# Designing a minibinder against a bacterial DUF3052 domain-containing protein

Target sequence: MTDLIKKLNYKAQQAIGIFESPDEFAPHIRDFEKLGTVYTQINSADNFDFVLVFVKTEQAITELSLELAPKLTDDAPFWFVYPKKSSKKYKAEIHRDHGWASLGKLGFEGVRMVAVDDDWSALRFRKADKIKTLKRDPSWRLT

Starting binder sequence: MKKVRVRFDGVEVEAELDDNGESTSIIVSDNFHLEVPYDGKRYYAMRRDSYEVPPVEQDGKRYVFRLRGKEYTIELL

This is the structural model for those sequences.
Amino acid sequence: MTDLIKKLNYKAQQAIGIFESPDEFAPHIRDFEKLGTVYTQINSADNFDFVLVFVKTEQAITELSLELAPKLTDDAPFWFVYPKKSSKKYKAEIHRDHGWASLGKLGFEGVRMVAVDDDWSALRFRKADKIKTLKRDPSWRLT
Amino acid sequence: MKKVRVRFDGVEVEAELDDNGESTSIIVSDNFHLEVPYDGKRYYAMRRDSYEVPPVEQDGKRYVFRLRGKEYTIELL
């Protein structure tokens, strides 16, 4: 299991959704395929145990969260991958701390951010009721 | 990710640094990390299934904060 897969909290989930990935992510998709079944189209399965979805805009966050949220199994790792400010390939229009209101409306909170590579950051979301202790200023909560 | 030596709760351990271009996470274990934003305005701490934004005292490479009533110190060596 690669360092990237490990830091994305992969725990042997069987139904892996990887959506909207850039072409250069293909080697990582092959690494995931050694561990479970990878779906790259949302309509290819009814449910996903692990999701990595690439987004470049707030509109994409809204559309994809609405489509994917009902397909998640209980407490499935749910990662949104977006361009870093330092990326030379992709315009950085999304930030760690804003643009995620649609996930809040669906009952999610952001809980962890990791680097995917030089161009992409990943932010994990969990249902708020799965979080044992959530101590944030109410103005910073999505829910 | 980079492997680093830290002093955590008085004990030297191997931790990982994960720099995402807006913050650095100091990952002591799968169940404990401190996210250190470049702007220094907020720190995000995780311990198991607890996600908090504690006040953090920073002096160079040393970070002191409290989670659920216990004080923690992380020092990058």

All structures and binding changes described here are computational predictions, not laboratory observations.

## Round 1: D19P+N20I+E22N

If D19P+N20I+E22N is made, the binder is predicted to bind worse. Neither version can be placed reliably on the target, so contacts offer no explanation, although proline, which lacks a backbone NH, may disturb the binder's second strand. The start remains the parent sequence, the best design so far.

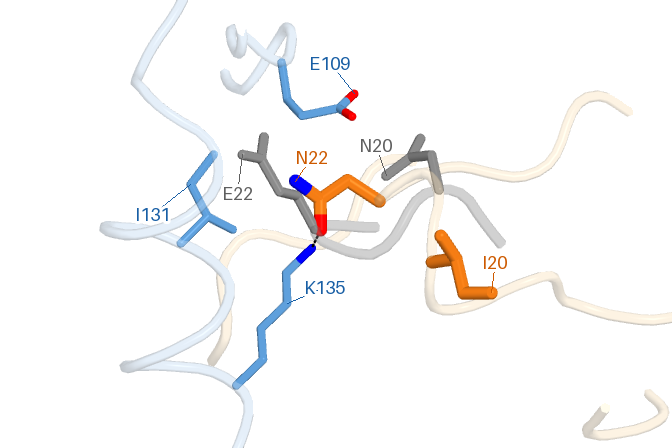
N20I and E22N near target E109, I131 and K135, with the old binder overlaid on the new pose; old side chains are gray, new ones orange and target residues blue. Throughout, dashed lines are the polar contacts of just the one model drawn; some don't hold up in repeat predictions, and the text doesn't count them.

## Round 2: E22F+G40P+S50D

The sequence containing E22F+G40P+S50D is expected to bind more loosely and is dropped. Its position on the target is uncertain. Proline could strain the loop where flexible glycine sat, but that effect cannot be separated from the other swaps.

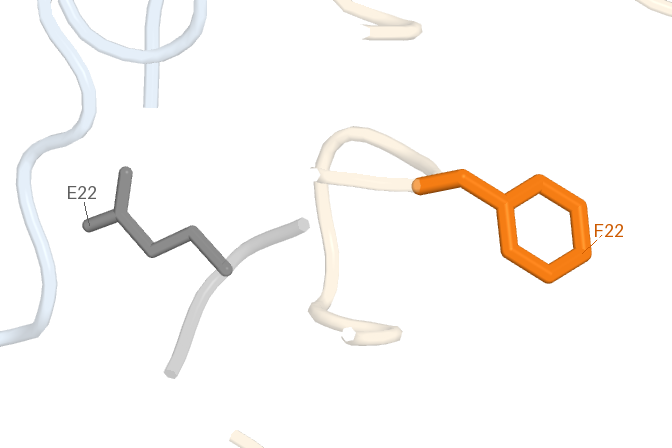
E22F, with the old binder overlaid on the new pose and no target residue near enough to draw.

## Round 3: S23I+E52A

In this model, S23I+E52A appears to leave the binder worse at binding, so the parent sequence stands. Both swaps replace polar strand residues with nonpolar ones, but without a trustworthy complex no particular contact can be blamed.

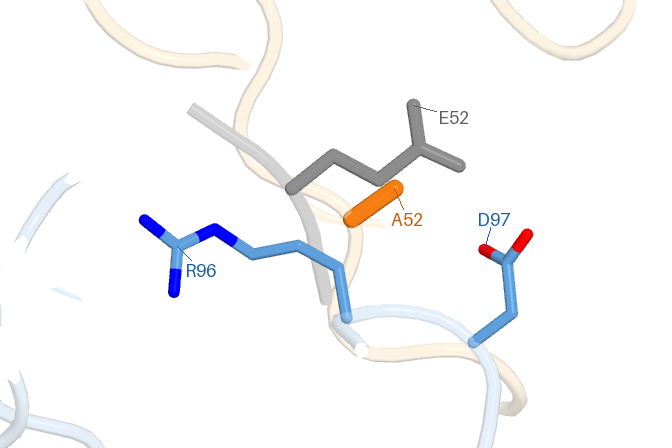
E52A near target R96 and D97, with the old binder overlaid on the new pose.

## Round 4: D18N+R42P+R68D

According to the structural model, D18N+R42P+R68D decreases binding and is discarded. The binder loses a negative charge in strand 2, gains a loop proline and reverses another loop's charge. Docking is too uncertain to show which matters.

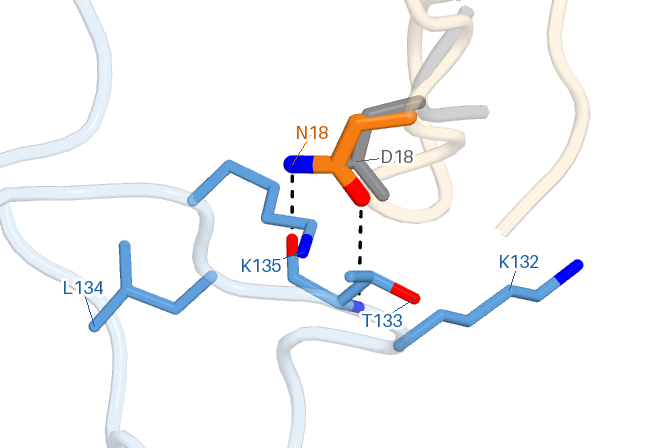
D18N near target K132, T133, L134 and K135, with the old binder overlaid on the new pose.

## Round 5: D19H+E52H

Relative to the parent sequence, D19H+E52H weakens the predicted association and is not kept. Mostly neutral histidines replace acids in binder strands 2 and 6. Losing negative charge might matter, but no dependable contacts support that idea.

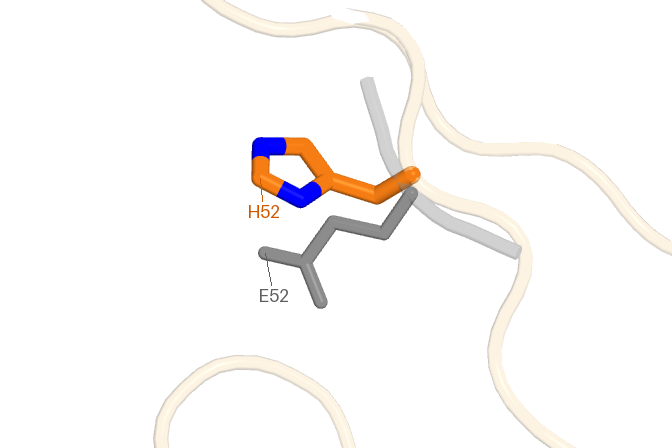
E52H, with the old binder overlaid on the new pose and no target residue within drawing range.

## Round 6: D18M+E52Y

Computed binding after D18M+E52Y is worse than that of the parent sequence, which stays. Larger, more hydrophobic side chains replace acids in the same binder strands, yet no clear binding mode emerges to explain the result.

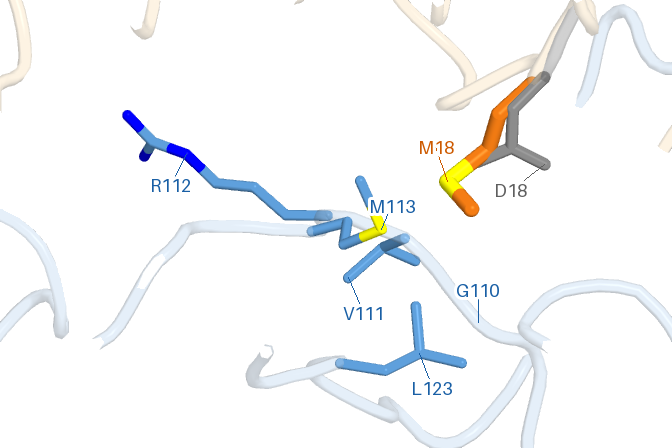
D18M near target V111, R112 and M113, with the old binder overlaid on the new pose.

## Round 7: Y44F+R68T

With Y44F+R68T, the binder is expected to bind worse, and neither swap is retained. Phenylalanine keeps the ring in binder strand 5 but lacks its hydrogen-bonding hydroxyl, while threonine removes a loop charge. The unresolved interface leaves the cause open.

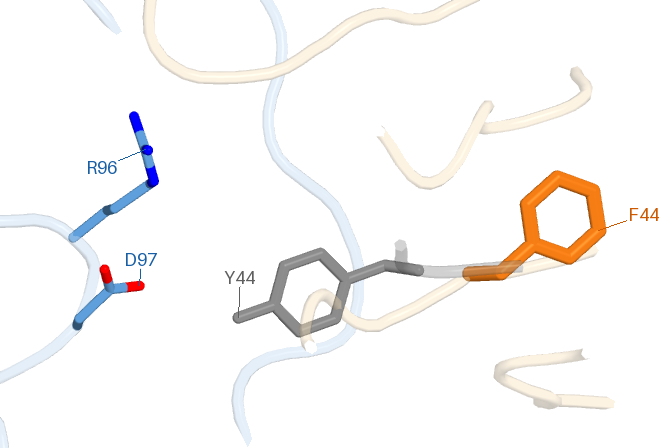
Y44F beside target R96 and D97.

## Round 8: D30H+Y51L

The sequence containing D30H+Y51L binds more loosely in the model and is set aside. The binder gives up a loop acid and an aromatic ring in strand 6, with no reliable contacts to tell their effects apart.

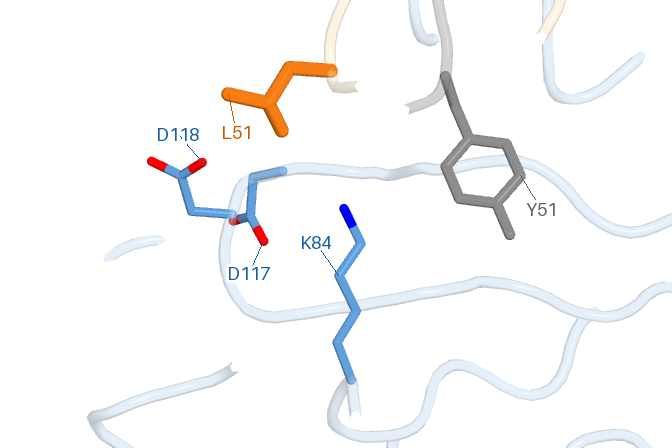
Y51L near target K84, D117 and D118, with the old binder overlaid on the new pose.

## Round 9: E22Q+E35W

In this model, E22Q+E35W appears to make a poorer binder, so the start is still the parent sequence. Glutamine neutralizes a loop acid, and bulky tryptophan replaces an acid in binder strand 4. Placement is again too doubtful to supply a reason.

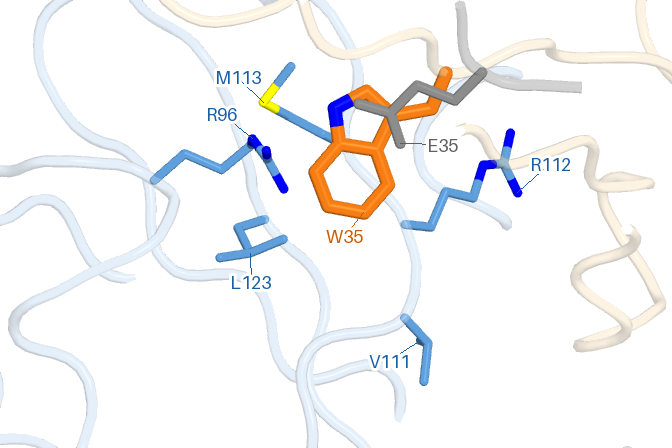
E35W near target R96, R112 and M113.

## Round 10: N20L+S50V+R68N

According to the structural model, N20L+S50V+R68N greatly increases binding, making this the new parent sequence. The complex is now well defined. Binder loop residue L20 nestles against target M113, V114 and A115, with a backbone hydrogen bond to target S121. Binder V50, in strand 6, rests on target T133, while binder N68 only grazes target T133 and K135.

Leucine plausibly suits that nonpolar patch better than polar asparagine, but no swap is tested alone. The similar N20I lost in round 1 alongside different swaps, so hydrophobicity here is no guarantee.

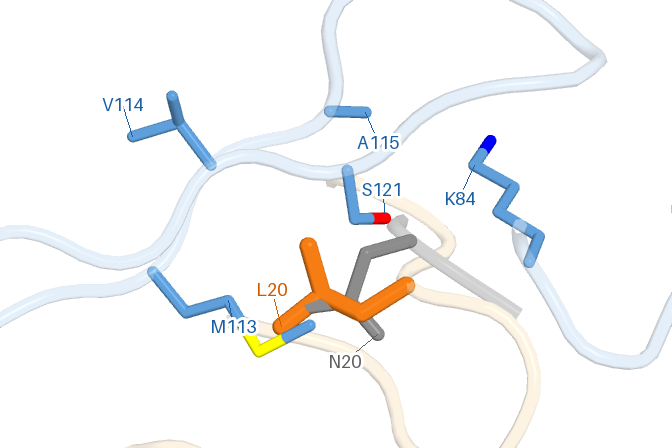
N20L with target K84, M113, V114, A115 and S121.

## Round 11: N31D+V50T

Relative to the parent sequence, N31D+V50T strengthens the modelled association, and both swaps carry forward. Binder loop position 31 makes no lasting target contact before or after. Binder T50 lies against target T133 as valine did, and its hydroxyl may better suit that polar neighbor. Elsewhere, binder E22 gains contact with target H95, so the benefit could be indirect.

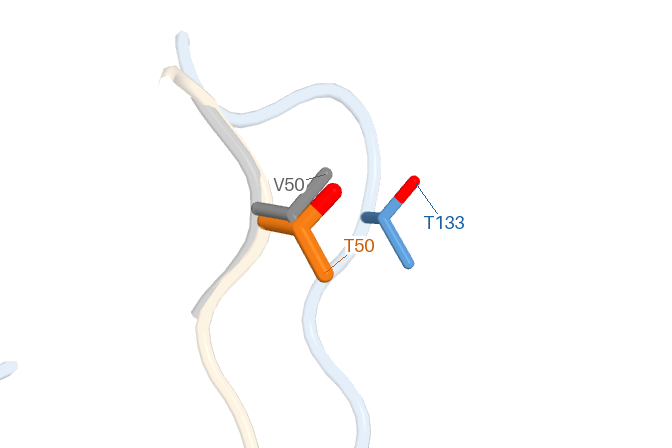
V50T beside target T133.

## Round 12: D9N+H33R

Predicted binding after D9N+H33R is better than that of the parent sequence, which it replaces. Binder loop position 9 has no consistent target partner either way. In strand 4, binder R33 leans on target R112 as histidine did, now bringing positive charges together, and binder D30 loses its backbone hydrogen bond to that residue. Arginines can stack despite their charge, but these contacts do not explain the gain.

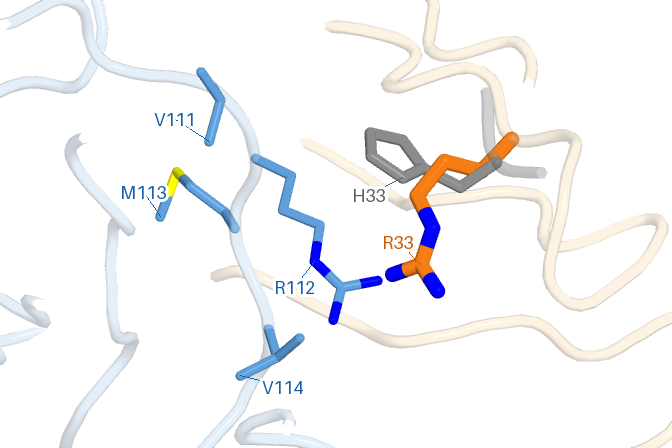
H33R with target V111, R112, M113 and V114.

## Round 13: D19L+G21R

If D19L+G21R is made, predicted binding becomes far worse, and the pair is rejected. In the parent sequence, binder D19 makes a backbone hydrogen bond to target K84, and binder G21 brushes target K84 and S86. The variant no longer docks convincingly. A long, positive arginine may fit poorly beside that lysine, though losing the aspartate could also contribute.

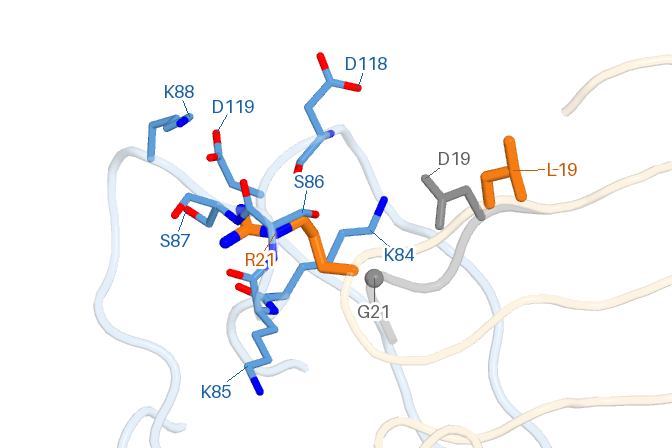
G21R and D19L near target K84, K85 and S86, with the variant overlaid on the parent sequence's pose.

## Round 14: M46I+T50S

The sequence containing M46I+T50S is predicted to bind more tightly and becomes the parent sequence. In strand 5, binder I46 sits against target R112, which methionine hardly reached. Binder position 50 returns to serine and only skims target I131 and T133, while binder D49 loses a salt bridge to target R126. Better packing by the branched isoleucine may outweigh these losses, but its contribution is not isolated.

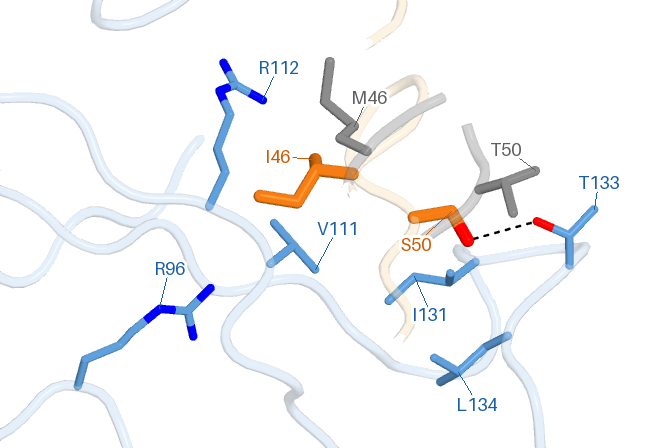
T50S and M46I with target R112, I131 and T133.

## Round 15: E35I+S50H+Y51T

In this model, E35I+S50H+Y51T appears to leave the binder far worse at binding, and it is dropped. In the parent sequence, binder E35 forms a salt bridge with target R96 and a hydrogen bond to the backbone of target M113. Binder Y51 hydrogen-bonds to target E109 and covers target V111 and L134.

The variant has no settled placement. Isoleucine cannot make glutamate's polar bonds, threonine lacks tyrosine's reach, and histidine may crowd target I131 and T133; any of these could be responsible.

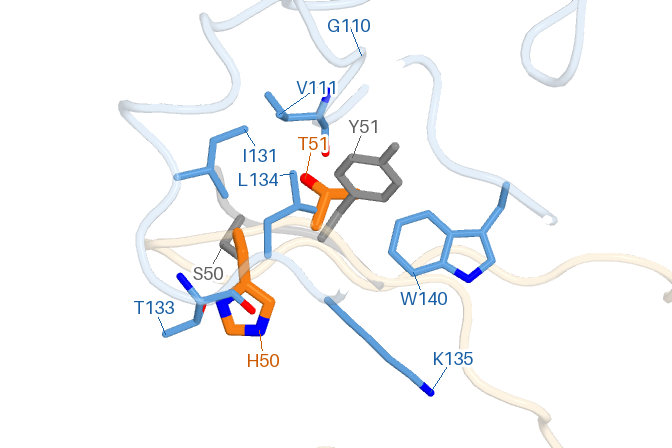
Y51T and S50H near target V111, I131, T133 and L134, with the variant overlaid on the parent sequence's pose.

## Round 16: R33Y+Y44R

According to the structural model, R33Y+Y44R decreases binding, so the parent sequence stands. Some changes look helpful: binder Y33 hydrogen-bonds to target R112, and target R126 regains its salt bridge with binder D49 and meets binder Y51.

However, binder Y44 lay along target R96 while hydrogen-bonding to target D97. Its replacement forms a salt bridge with that aspartate but puts positive charge beside target R96. That repulsion, or the lost ring, may outweigh the added bonds.

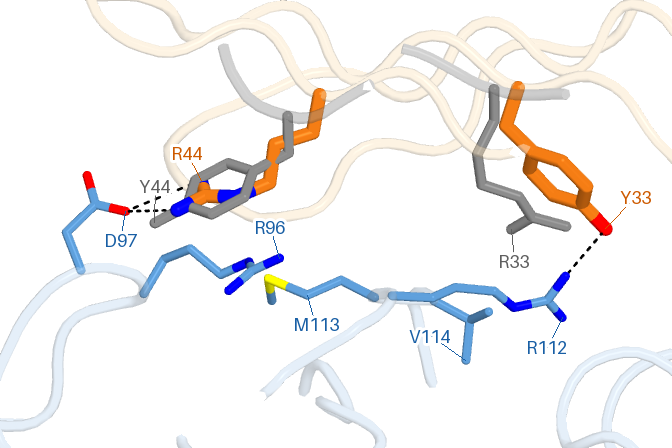
Y44R and R33Y with target R96, D97 and R112.

## Round 17: R42V+D49M+S50Y

Relative to the parent sequence, R42V+D49M+S50Y sharply weakens the predicted association and is discarded. Beforehand, binder loop residue R42 contacts target D97 and W140, hydrogen-bonding to the latter's backbone, and binder D49 forms salt bridges with target R112 and R124. Afterward, the complex is poorly defined. Valine and methionine cannot supply those side-chain bonds, and tyrosine may be too bulky at binder position 50, but their shares of the loss are unknown.

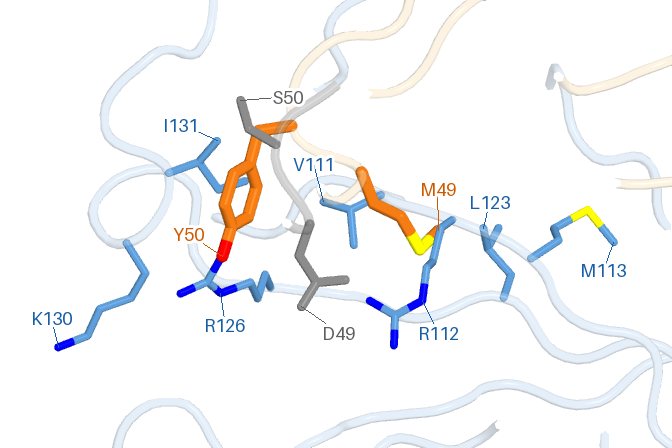
D49M and S50Y near target R112, R126 and I131, with the variant overlaid on the parent sequence's pose.

## Round 18: G21Q+Y44R

Modelled binding after G21Q+Y44R is far worse than that of the parent sequence, which is retained. Binder G21 lightly touched target K84, K85 and S86, and binder Y44 engaged target R96 and D97; the variant cannot be positioned with confidence. Y44R accompanied a smaller loss in round 16, and replacing this glycine accompanied a large one in round 13. Together these suggest, without proving, that the binder loop needs glycine's small size or flexibility.

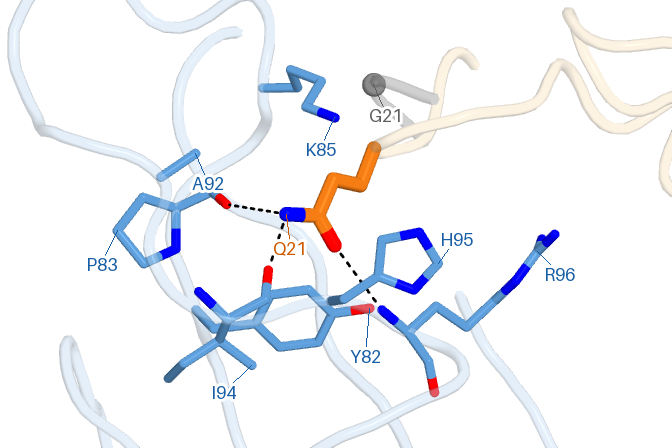
G21Q near target K85, H95 and R96.

## The best design

The round 14 design ranks highest, with far better predicted binding than the start and a confidently modelled interface. It carries D9N+N20L+N31D+H33R+M46I+R68N.

Final binder sequence: MKKVRVRFNGVEVEAELDDLGESTSIIVSDDFRLEVPYDGKRYYAIRRDSYEVPPVEQDGKRYVFRLNGKEYTIELL

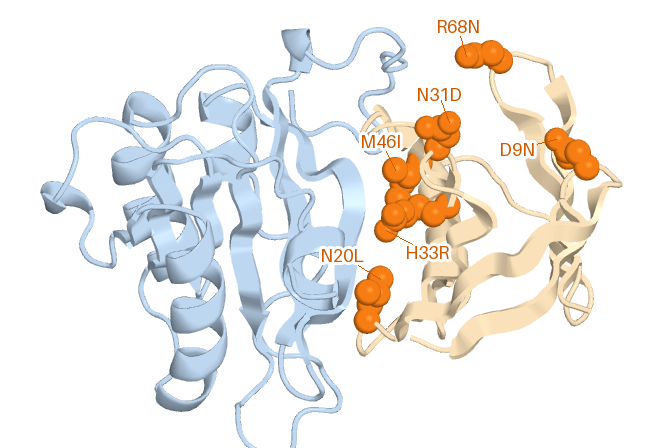
The final complex, with the target pale blue, the binder pale orange and side chains that differ from the start as orange spheres.

## What this target wants from a binder

The predictions favor acids facing the target's basic residues: binder D18 with target K7, binder E35 with target R96, and binder D49 with target R112 and R124. They also favor aliphatic packing, with binder L20 on target M113 to A115 and binder I46 on target R112.

Tyrosines at binder positions 44 and 51 combine broad contact with hydrogen bonds to target D97 and E109, respectively, while binder R42 and V53 engage target W140. Binder position 21 appears to need glycine, and position 50 suits a small, uncharged side chain.

The predictions argue against bulk at those last two positions, nonpolar replacements for binder E35, R42 or D49, shrinking binder Y51, and positive charge at binder position 44. Because every round combines swaps, these preferences remain inferences.